# A helical minibinder against an anti-sigma factor antagonist

The starting design was a 69-residue minibinder that laid its second and third helices against a mostly helical face of its target, an anti-sigma factor antagonist from unclassified Ignavibacteria.

Target sequence: MNFSQEKINGILVEHVHLSRATKDHAEQFKKFLMKDIEENHFDMIVDLSECEFIDSTFISALVTALKAINQKEGSLKIITNHSEVQSVLELTGMVKVFEVHKDVKEAVDSYRP

Starting binder sequence: QSIEELEKEIKKKMKELKKVMKDYGDDDPEDFIDLFEDLFEEAKKKNDKKELASILKSLQTMIKFFKNN

Structure prediction before any mutation:
Amino acid sequence: MNFSQEKINGILVEHVHLSRATKDHAEQFKKFLMKDIEENHFDMIVDLSECEFIDSTFISALVTALKAINQKEGSLKIITNHSEVQSVLELTGMVKVFEVHKDVKEAVDSYRP
Amino acid sequence: QSIEELEKEIKKKMKELKKVMKDYGDDDPEDFIDLFEDLFEEAKKKNDKKELASILKSLQTMIKFFKNN
Repeated sequence: MNFSQEKINGILVEHVHLSRATKDHAEQFKKFLMKDIEENHFDMIVDLSECEFIDSTFISALVTALKAINQKEGSLKIITNHSEVQSVLELTGMVKVFEVHKDVKEAVDSYRP
Repeated sequence: QSIEELEKEIKKKMKELKKVMKDYGDDDPEDFIDLFEDLFEEAKKKNDKKELASILKSLQTMIKFFKNN
């Protein structure tokens, strides 16, 4: 399966089981996230730690989800530890709007005061 | 480069990004454009020249990103 989810401390963690997070799966991914938002999950972590590459269409799906979550006063955080994905997020300015963490523990811990 | 020049260039690049996204086959660019508009308005409100320059560079990079993929 390309996507799975788990709940950790009340936070929904969306695992992306793709080496290349691209347009081939972007629409399925967007539908998956929007369904979770419709089910009132407004604090989410998207785990891209298995992804070695991301394209513009997959980033667009993330931006759509971010906008929907922000309207609900929630948060969407990203996990990535692959240098190519980190570089794309930095160079495109996406780190200005996405909170990025290296692993699940760090991302979940960021919800604690 | 002055704050006014940066603001003018940012507006121009947001229009260009919208066109490039449509040309690349992404017919729904508004969430990206809204994202940059929000960053732009916040930087303008603060007269933050460094952040305006950073936004312009991000827009230029994003345009290249869509054109190359």

The middle of the interface was hydrophobic. Binder residues Phe32, Leu35, Phe36, Met62 and Phe65 covered a patch that included the target's Ile59, Val63, Val88, Thr92, Met94 and Val97. Around it, binder Asp26 and Asp31 hydrogen-bonded to target Ser60 and Thr64, while binder Asp34 and Glu51 formed salt bridges with target Lys67 and Lys96. All structures and binding effects here were computed, and only experiments could confirm them.

## Round 1: aspartate 34 to glutamate

Mutating binder aspartate 34 to glutamate left predicted binding about level with the starting design. The longer acid on helix 2 kept the salt bridge to target Lys67 and also rested against it. Binder Thr61 lost its hydrogen bond to the backbone of target Leu91, with no evident net cost. The mutation was not kept.

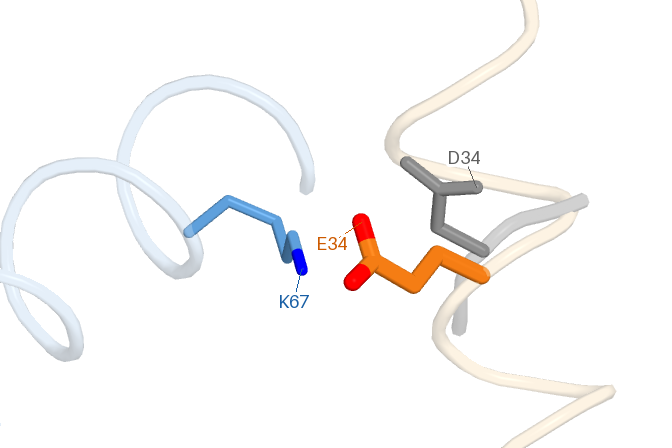
Aspartate 34 to glutamate beside target Lys67, with the old side chain gray, the new one orange and the target residue blue. In every panel, a dashed line is a polar contact in that particular model; the text follows the consensus of the predictions, so the two can differ.

## Round 2: isoleucine 55 to methionine

The predicted outcome of isoleucine 55 to methionine was a large loss of binding. Ile55, on helix 3, had only grazed target Lys96, and methionine made no lasting contact. Binder Leu39 came away from target Lys96 and Val97, and binder Thr61 lost its hydrogen bond, although binder Asp31 gained packing against target Thr64. The branched isoleucine may have helped position the binder's own helices. It stayed in place.

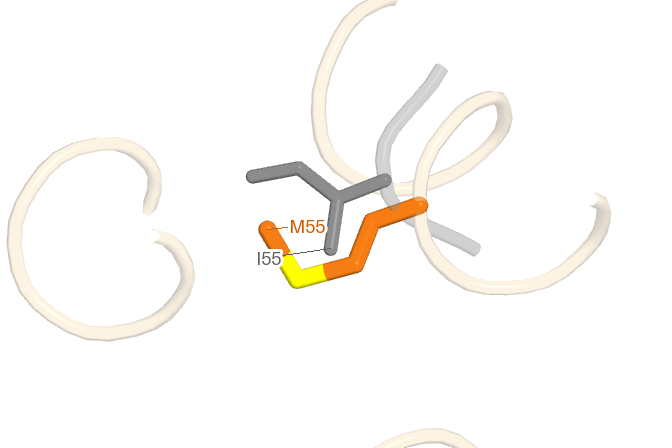
Isoleucine 55 to methionine, with no target residue near enough to draw.

## Round 3: positions 32, 61 and 65

A binder carrying phenylalanine 32 to histidine, threonine 61 to leucine and phenylalanine 65 to histidine fell far short of the starting design in predicted binding. It could not be placed reliably on the target. Both phenylalanines had covered hydrophobic surface, including target Ile59, so polar histidines plausibly suited the site poorly. Leucine also removed the hydroxyl beside target Leu91. No single mutation could be blamed, and all were dropped.

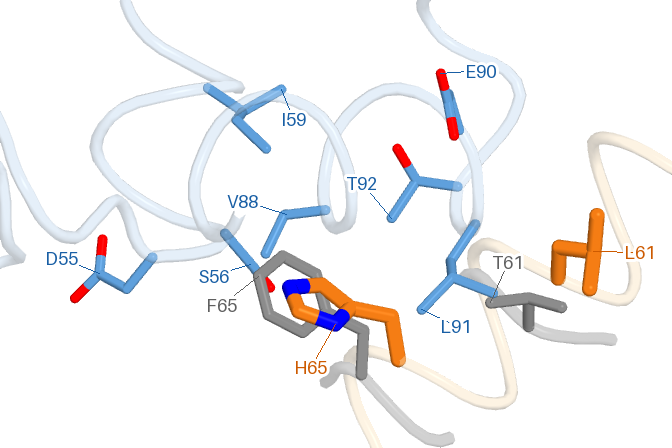
Phenylalanine 65 to histidine and threonine 61 to leucine, with target residues including Ile59, Val88, Leu91 and Thr92.

## Round 4: serine 54 to arginine

Given serine 54 to arginine, binding was expected to weaken. Ser54, on helix 3, had hydrogen-bonded to target Lys96. Arginine lay against that lysine instead, bringing like charges together, and binder Leu39 lost its hold on target Lys96 and Val97. Repulsion was a likely cause, and serine was retained.

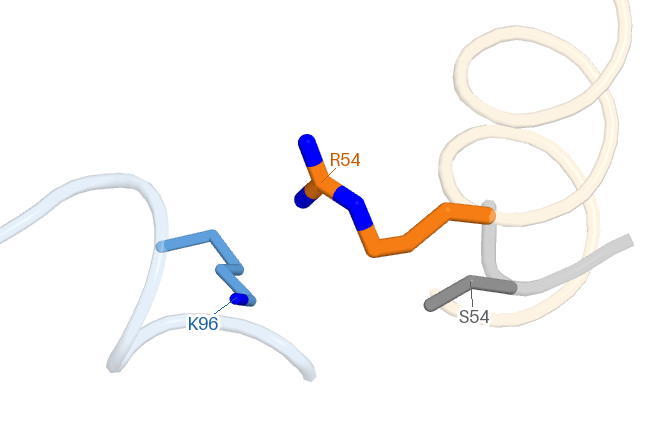
Serine 54 to arginine beside target Lys96.

## Round 5: leucine 39 to glutamine

The leucine 39 to glutamine variant was predicted to bind more loosely than the starting design. Leu39, on helix 2, had leaned on target Lys96 and Val97, whereas glutamine only brushed Val97. Binder Phe65 also lost contact with target Ile59, and binder Thr61 lost its hydrogen bond. A polar amide was probably a poor partner for valine and the hydrocarbon stem of lysine. The starting design remained the best so far.

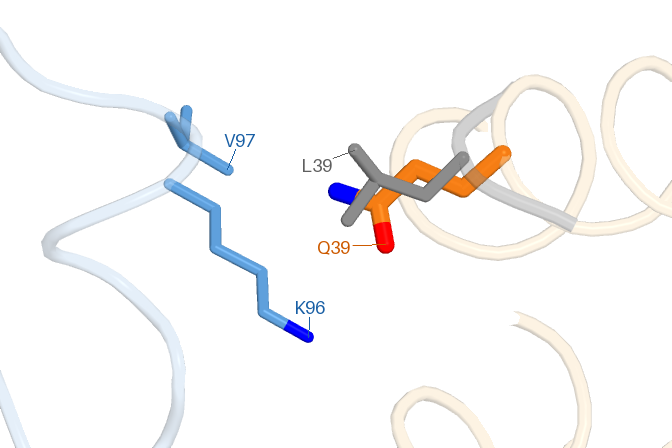
Leucine 39 to glutamine beside target Lys96 and Val97.

## Round 6: positions 34, 35 and 51

Together, aspartate 34 to leucine, leucine 35 to glycine and glutamate 51 to aspartate put predicted binding far below the starting design. No trustworthy bound arrangement emerged. The mutations removed an acid paired with target Lys67, shortened the one paired with target Lys96, and deleted a side chain covering target Val63, Met94 and Val97. Glycine may also have destabilized helix 2. These effects could not be separated, and the set was discarded.

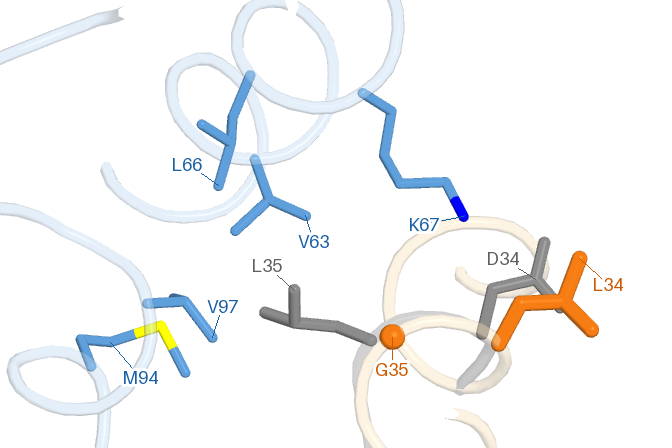
Leucine 35 to glycine and aspartate 34 to leucine, laid onto the earlier design's pose, with target Val63, Leu66, Lys67, Met94 and Val97.

## Round 7: phenylalanine 32 to methionine

The computed effect of phenylalanine 32 to methionine was an improvement in binding. The ring on helix 2 had touched target Ile59, Ser60, Val63 and Met94. Methionine kept only Val63, while binder Tyr24 gained contact with target Thr57. The contacts did not readily explain the gain, though a flexible hydrophobic chain may have fitted more easily than a rigid ring. This became the best design so far.

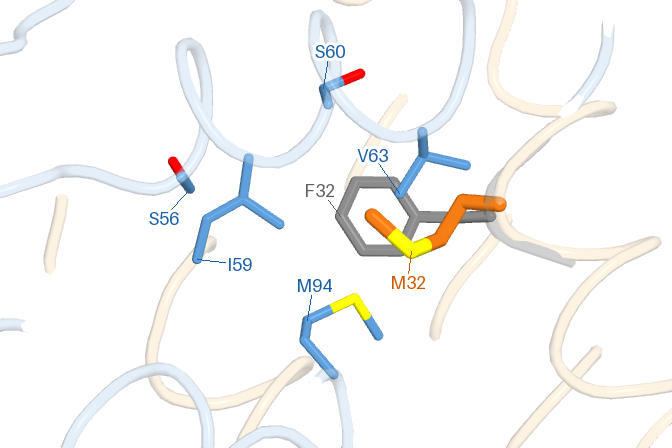
Phenylalanine 32 to methionine among target Ser56, Ile59, Ser60, Val63 and Met94.

## Round 8: methionine 32 to tyrosine

With methionine 32 to tyrosine, the binder greatly underperformed the best design so far in modelled binding. Tyrosine reached target Ile59 and Met94 as well as Val63, but binder Tyr24 left target Thr57 and binder Met62 left target Met94. Restoring a ring may have crowded the site, with the added cost of a hydroxyl in hydrophobic surroundings. Met32 was kept.

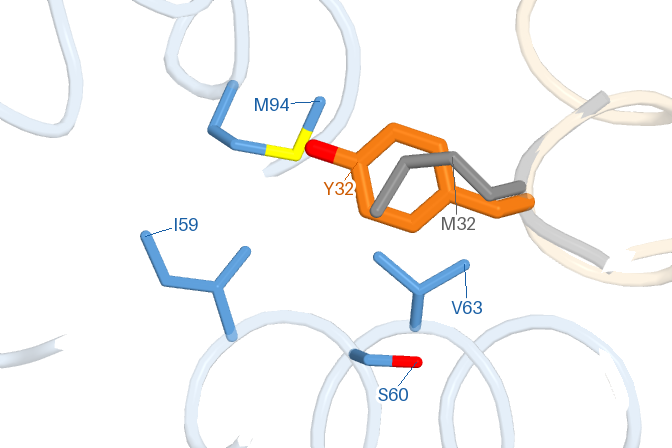
Methionine 32 to tyrosine among target Ile59, Ser60, Val63 and Met94.

## Round 9: phenylalanine 65 to methionine

With phenylalanine 65 to methionine, binding was expected to improve on the best design so far. On helix 3, methionine preserved the contacts with target Asp55, Ser56 and Val88 but gave up Ile59 and Thr92. Binder Met62 switched from target Met94 to Ile59, suggesting that the slimmer side chain let its neighbour repack. Met65 was carried forward with Met32.

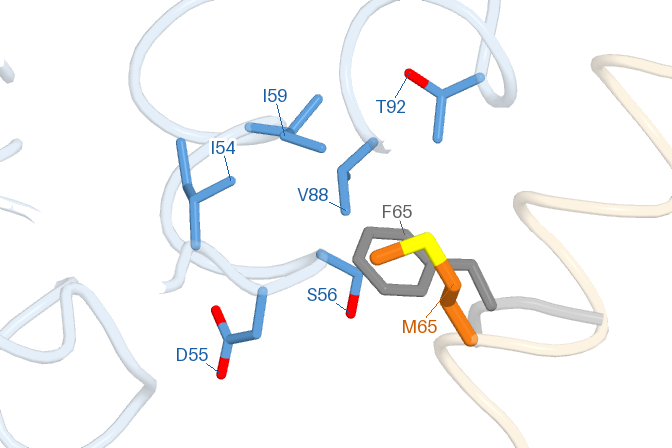
Phenylalanine 65 to methionine, with target residues including Asp55, Ser56, Ile59, Val88 and Thr92.

## Round 10: positions 30, 34 and 58

The variant with glutamate 30 to proline, aspartate 34 to glutamine and serine 58 to proline was predicted to bind far more loosely than the best design so far. Positions 30 and 34 lost touch with target Lys67. Pro58 still lay against target Thr92 and Gly93 but lacked serine's hydrogen bond to the Gly93 backbone. The salt bridge from binder Glu51 to target Lys96 also disappeared, as did packing by binder Tyr24 and Leu39 on target Thr57 and Val97.

Proline lacks the backbone hydrogen that holds a helix together and may have distorted helix 3, but its share of the loss was not isolated. None of these mutations was kept.

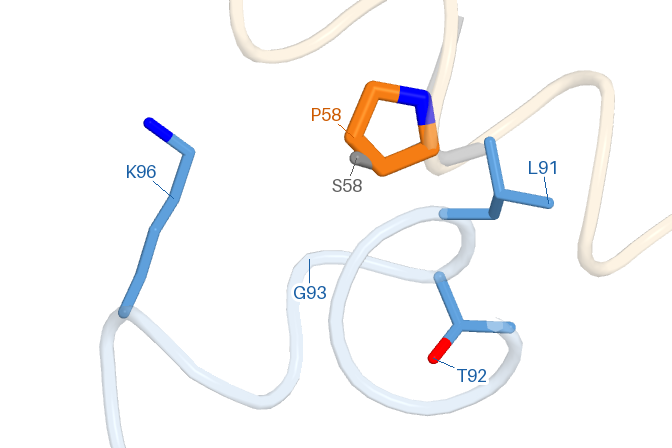
Serine 58 to proline beside target Leu91, Thr92, Gly93 and Lys96.

## Round 11: positions 9, 36 and 66

Combining glutamate 9 to methionine, phenylalanine 36 to tyrosine and phenylalanine 66 to valine placed predicted binding above the best design so far. Tyr36, on helix 2, stayed against target Met94 and added a hydrogen bond to the backbone of target Thr92. Val66 largely withdrew from target Ser56, and position 9, on helix 1, remained out of contact.

Binder Ser58 took over from Thr61 in hydrogen-bonding to the backbone of target Leu91, and binder Asn69 bonded to target Thr57 as binder Tyr24 left it. The tyrosine hydroxyl was a plausible contributor, but it was never tested alone. All three mutations were carried forward.

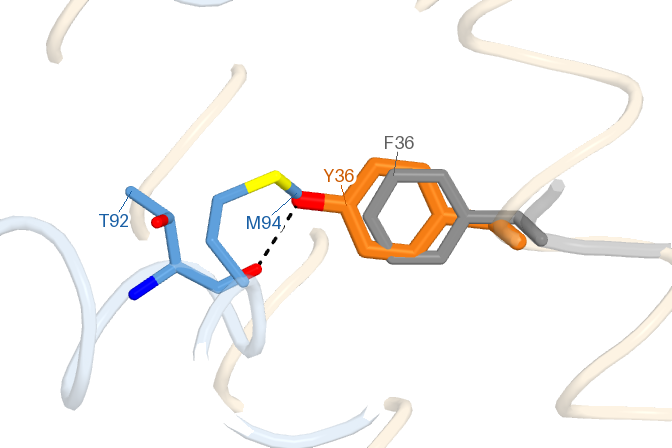
Phenylalanine 36 to tyrosine beside target Thr92 and Met94.

## Round 12: positions 20, 23 and 34

Valine 20 to alanine, aspartate 23 to glutamate and aspartate 34 to glutamate brought essentially no change in predicted binding. Positions 20 and 23, on helix 1, had no stable contact with the target before or after. Glu34 maintained the salt bridge to target Lys67, so the interface chemistry was much the same. The mutations were not adopted.

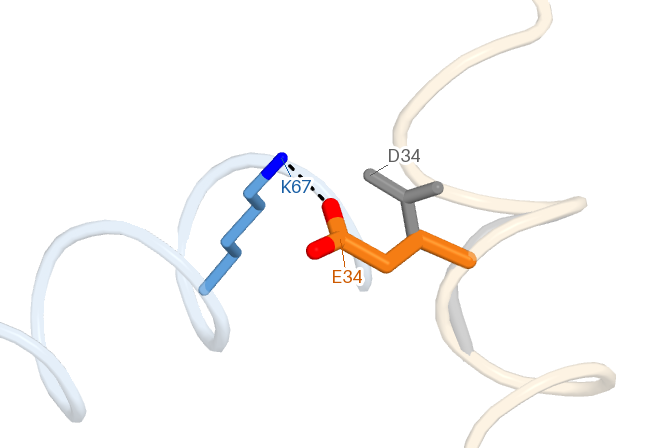
Aspartate 34 to glutamate next to target Lys67.

## Round 13: positions 23, 28 and 49

A binder carrying aspartate 23 to glutamate, aspartate 28 to glycine and lysine 49 to arginine roughly matched the best design so far in computed binding. The mutations at 23 and 49 conserved charge at positions that did not engage the target. Gly28, in the loop before helix 2, only skimmed target Ser60. None was retained.

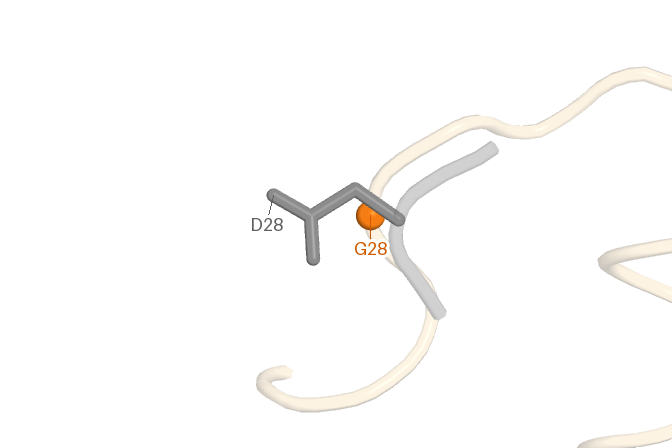
Aspartate 28 to glycine, with no target residue close enough to draw.

## Round 14: leucine 35 to alanine

Given leucine 35 to alanine, expected binding was about unaltered. Alanine still touched target Val97 but no longer reached Val63 or Met94. Binder Asp31 and Met32, respectively, picked up those residues, and binder Asp38 replaced Asp31 in a salt bridge to target Lys67. Neighbours on helix 2 thus appeared to compensate for the smaller side chain. Leu35 stayed.

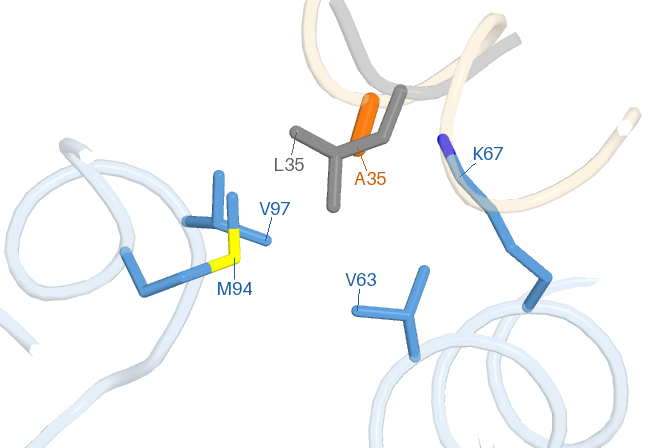
Leucine 35 to alanine among target Val63, Lys67, Met94 and Val97.

## Round 15: aspartate 28 to glycine

On its own, aspartate 28 to glycine gave predicted binding on par with the best design so far. Glycine again made only glancing contact with target Ser60. Binder Asp27 gained a salt bridge to target Lys30, perhaps too exposed or mobile to add much. The mutation was set aside.

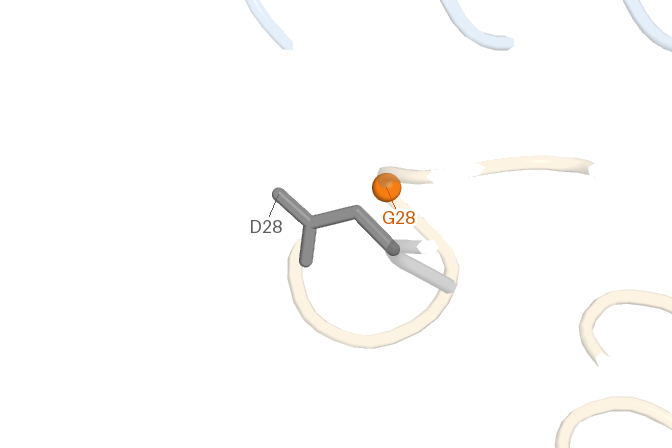
Aspartate 28 to glycine, with no target residue within drawing distance.

## Round 16: aspartate 34 to glutamate

Aspartate 34 to glutamate, tried alone, came out about level with the best design so far in predicted binding. As in round 1, glutamate held the salt bridge and added packing against target Lys67. The flexible lysine seemed able to meet an acid of either length. Asp34 remained.

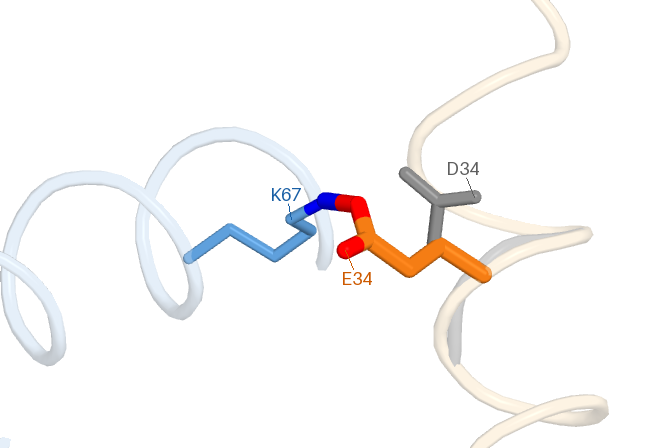
Aspartate 34 to glutamate alongside target Lys67.

## The final design

The best design overall came from round 11, and its predicted binding was far better than the start's, with a confidently modelled interface. It carried glutamate 9 to methionine, phenylalanine 32 to methionine, phenylalanine 36 to tyrosine, phenylalanine 65 to methionine and phenylalanine 66 to valine.

Final binder sequence: QSIEELEKMIKKKMKELKKVMKDYGDDDPEDMIDLYEDLFEEAKKKNDKKELASILKSLQTMIKMVKNN

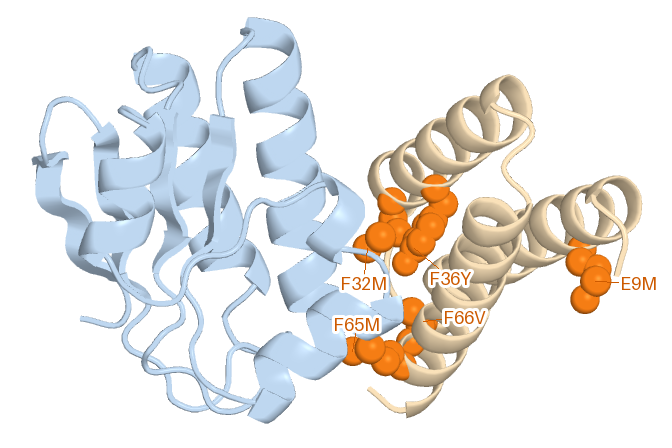
The final complex, with the target pale blue, the binder pale orange and side chains that differ from the start as orange spheres.

## What this target wants from a binder

The predictions favored flexible hydrophobic side chains at the centre. Methionine did better than phenylalanine at binder position 32, which finally sat on target Ile59, Ser60 and Val63, and at 65, against target Asp55, Ser56 and Val88. Leucine at 39 suited target Lys96 and Val97, while position 35 accepted leucine or alanine. Binder Tyr36 and Ser58 hydrogen-bonded to the target backbone from Leu91 to Gly93, though neither was tested alone.

At the rim, the favored designs kept an acid of either length at 34 for target Lys67, Glu51 and Ser54 for target Lys96, and Asp26 and Asp31 for target Ser60 and Thr64.

The predictions argued against tyrosine at binder position 32, glutamine at 39, arginine at 54 and methionine at 55, even though that last position hardly met the target. Central histidines and helical glycine or proline also looked unfavorable, but that evidence came only from combined mutations.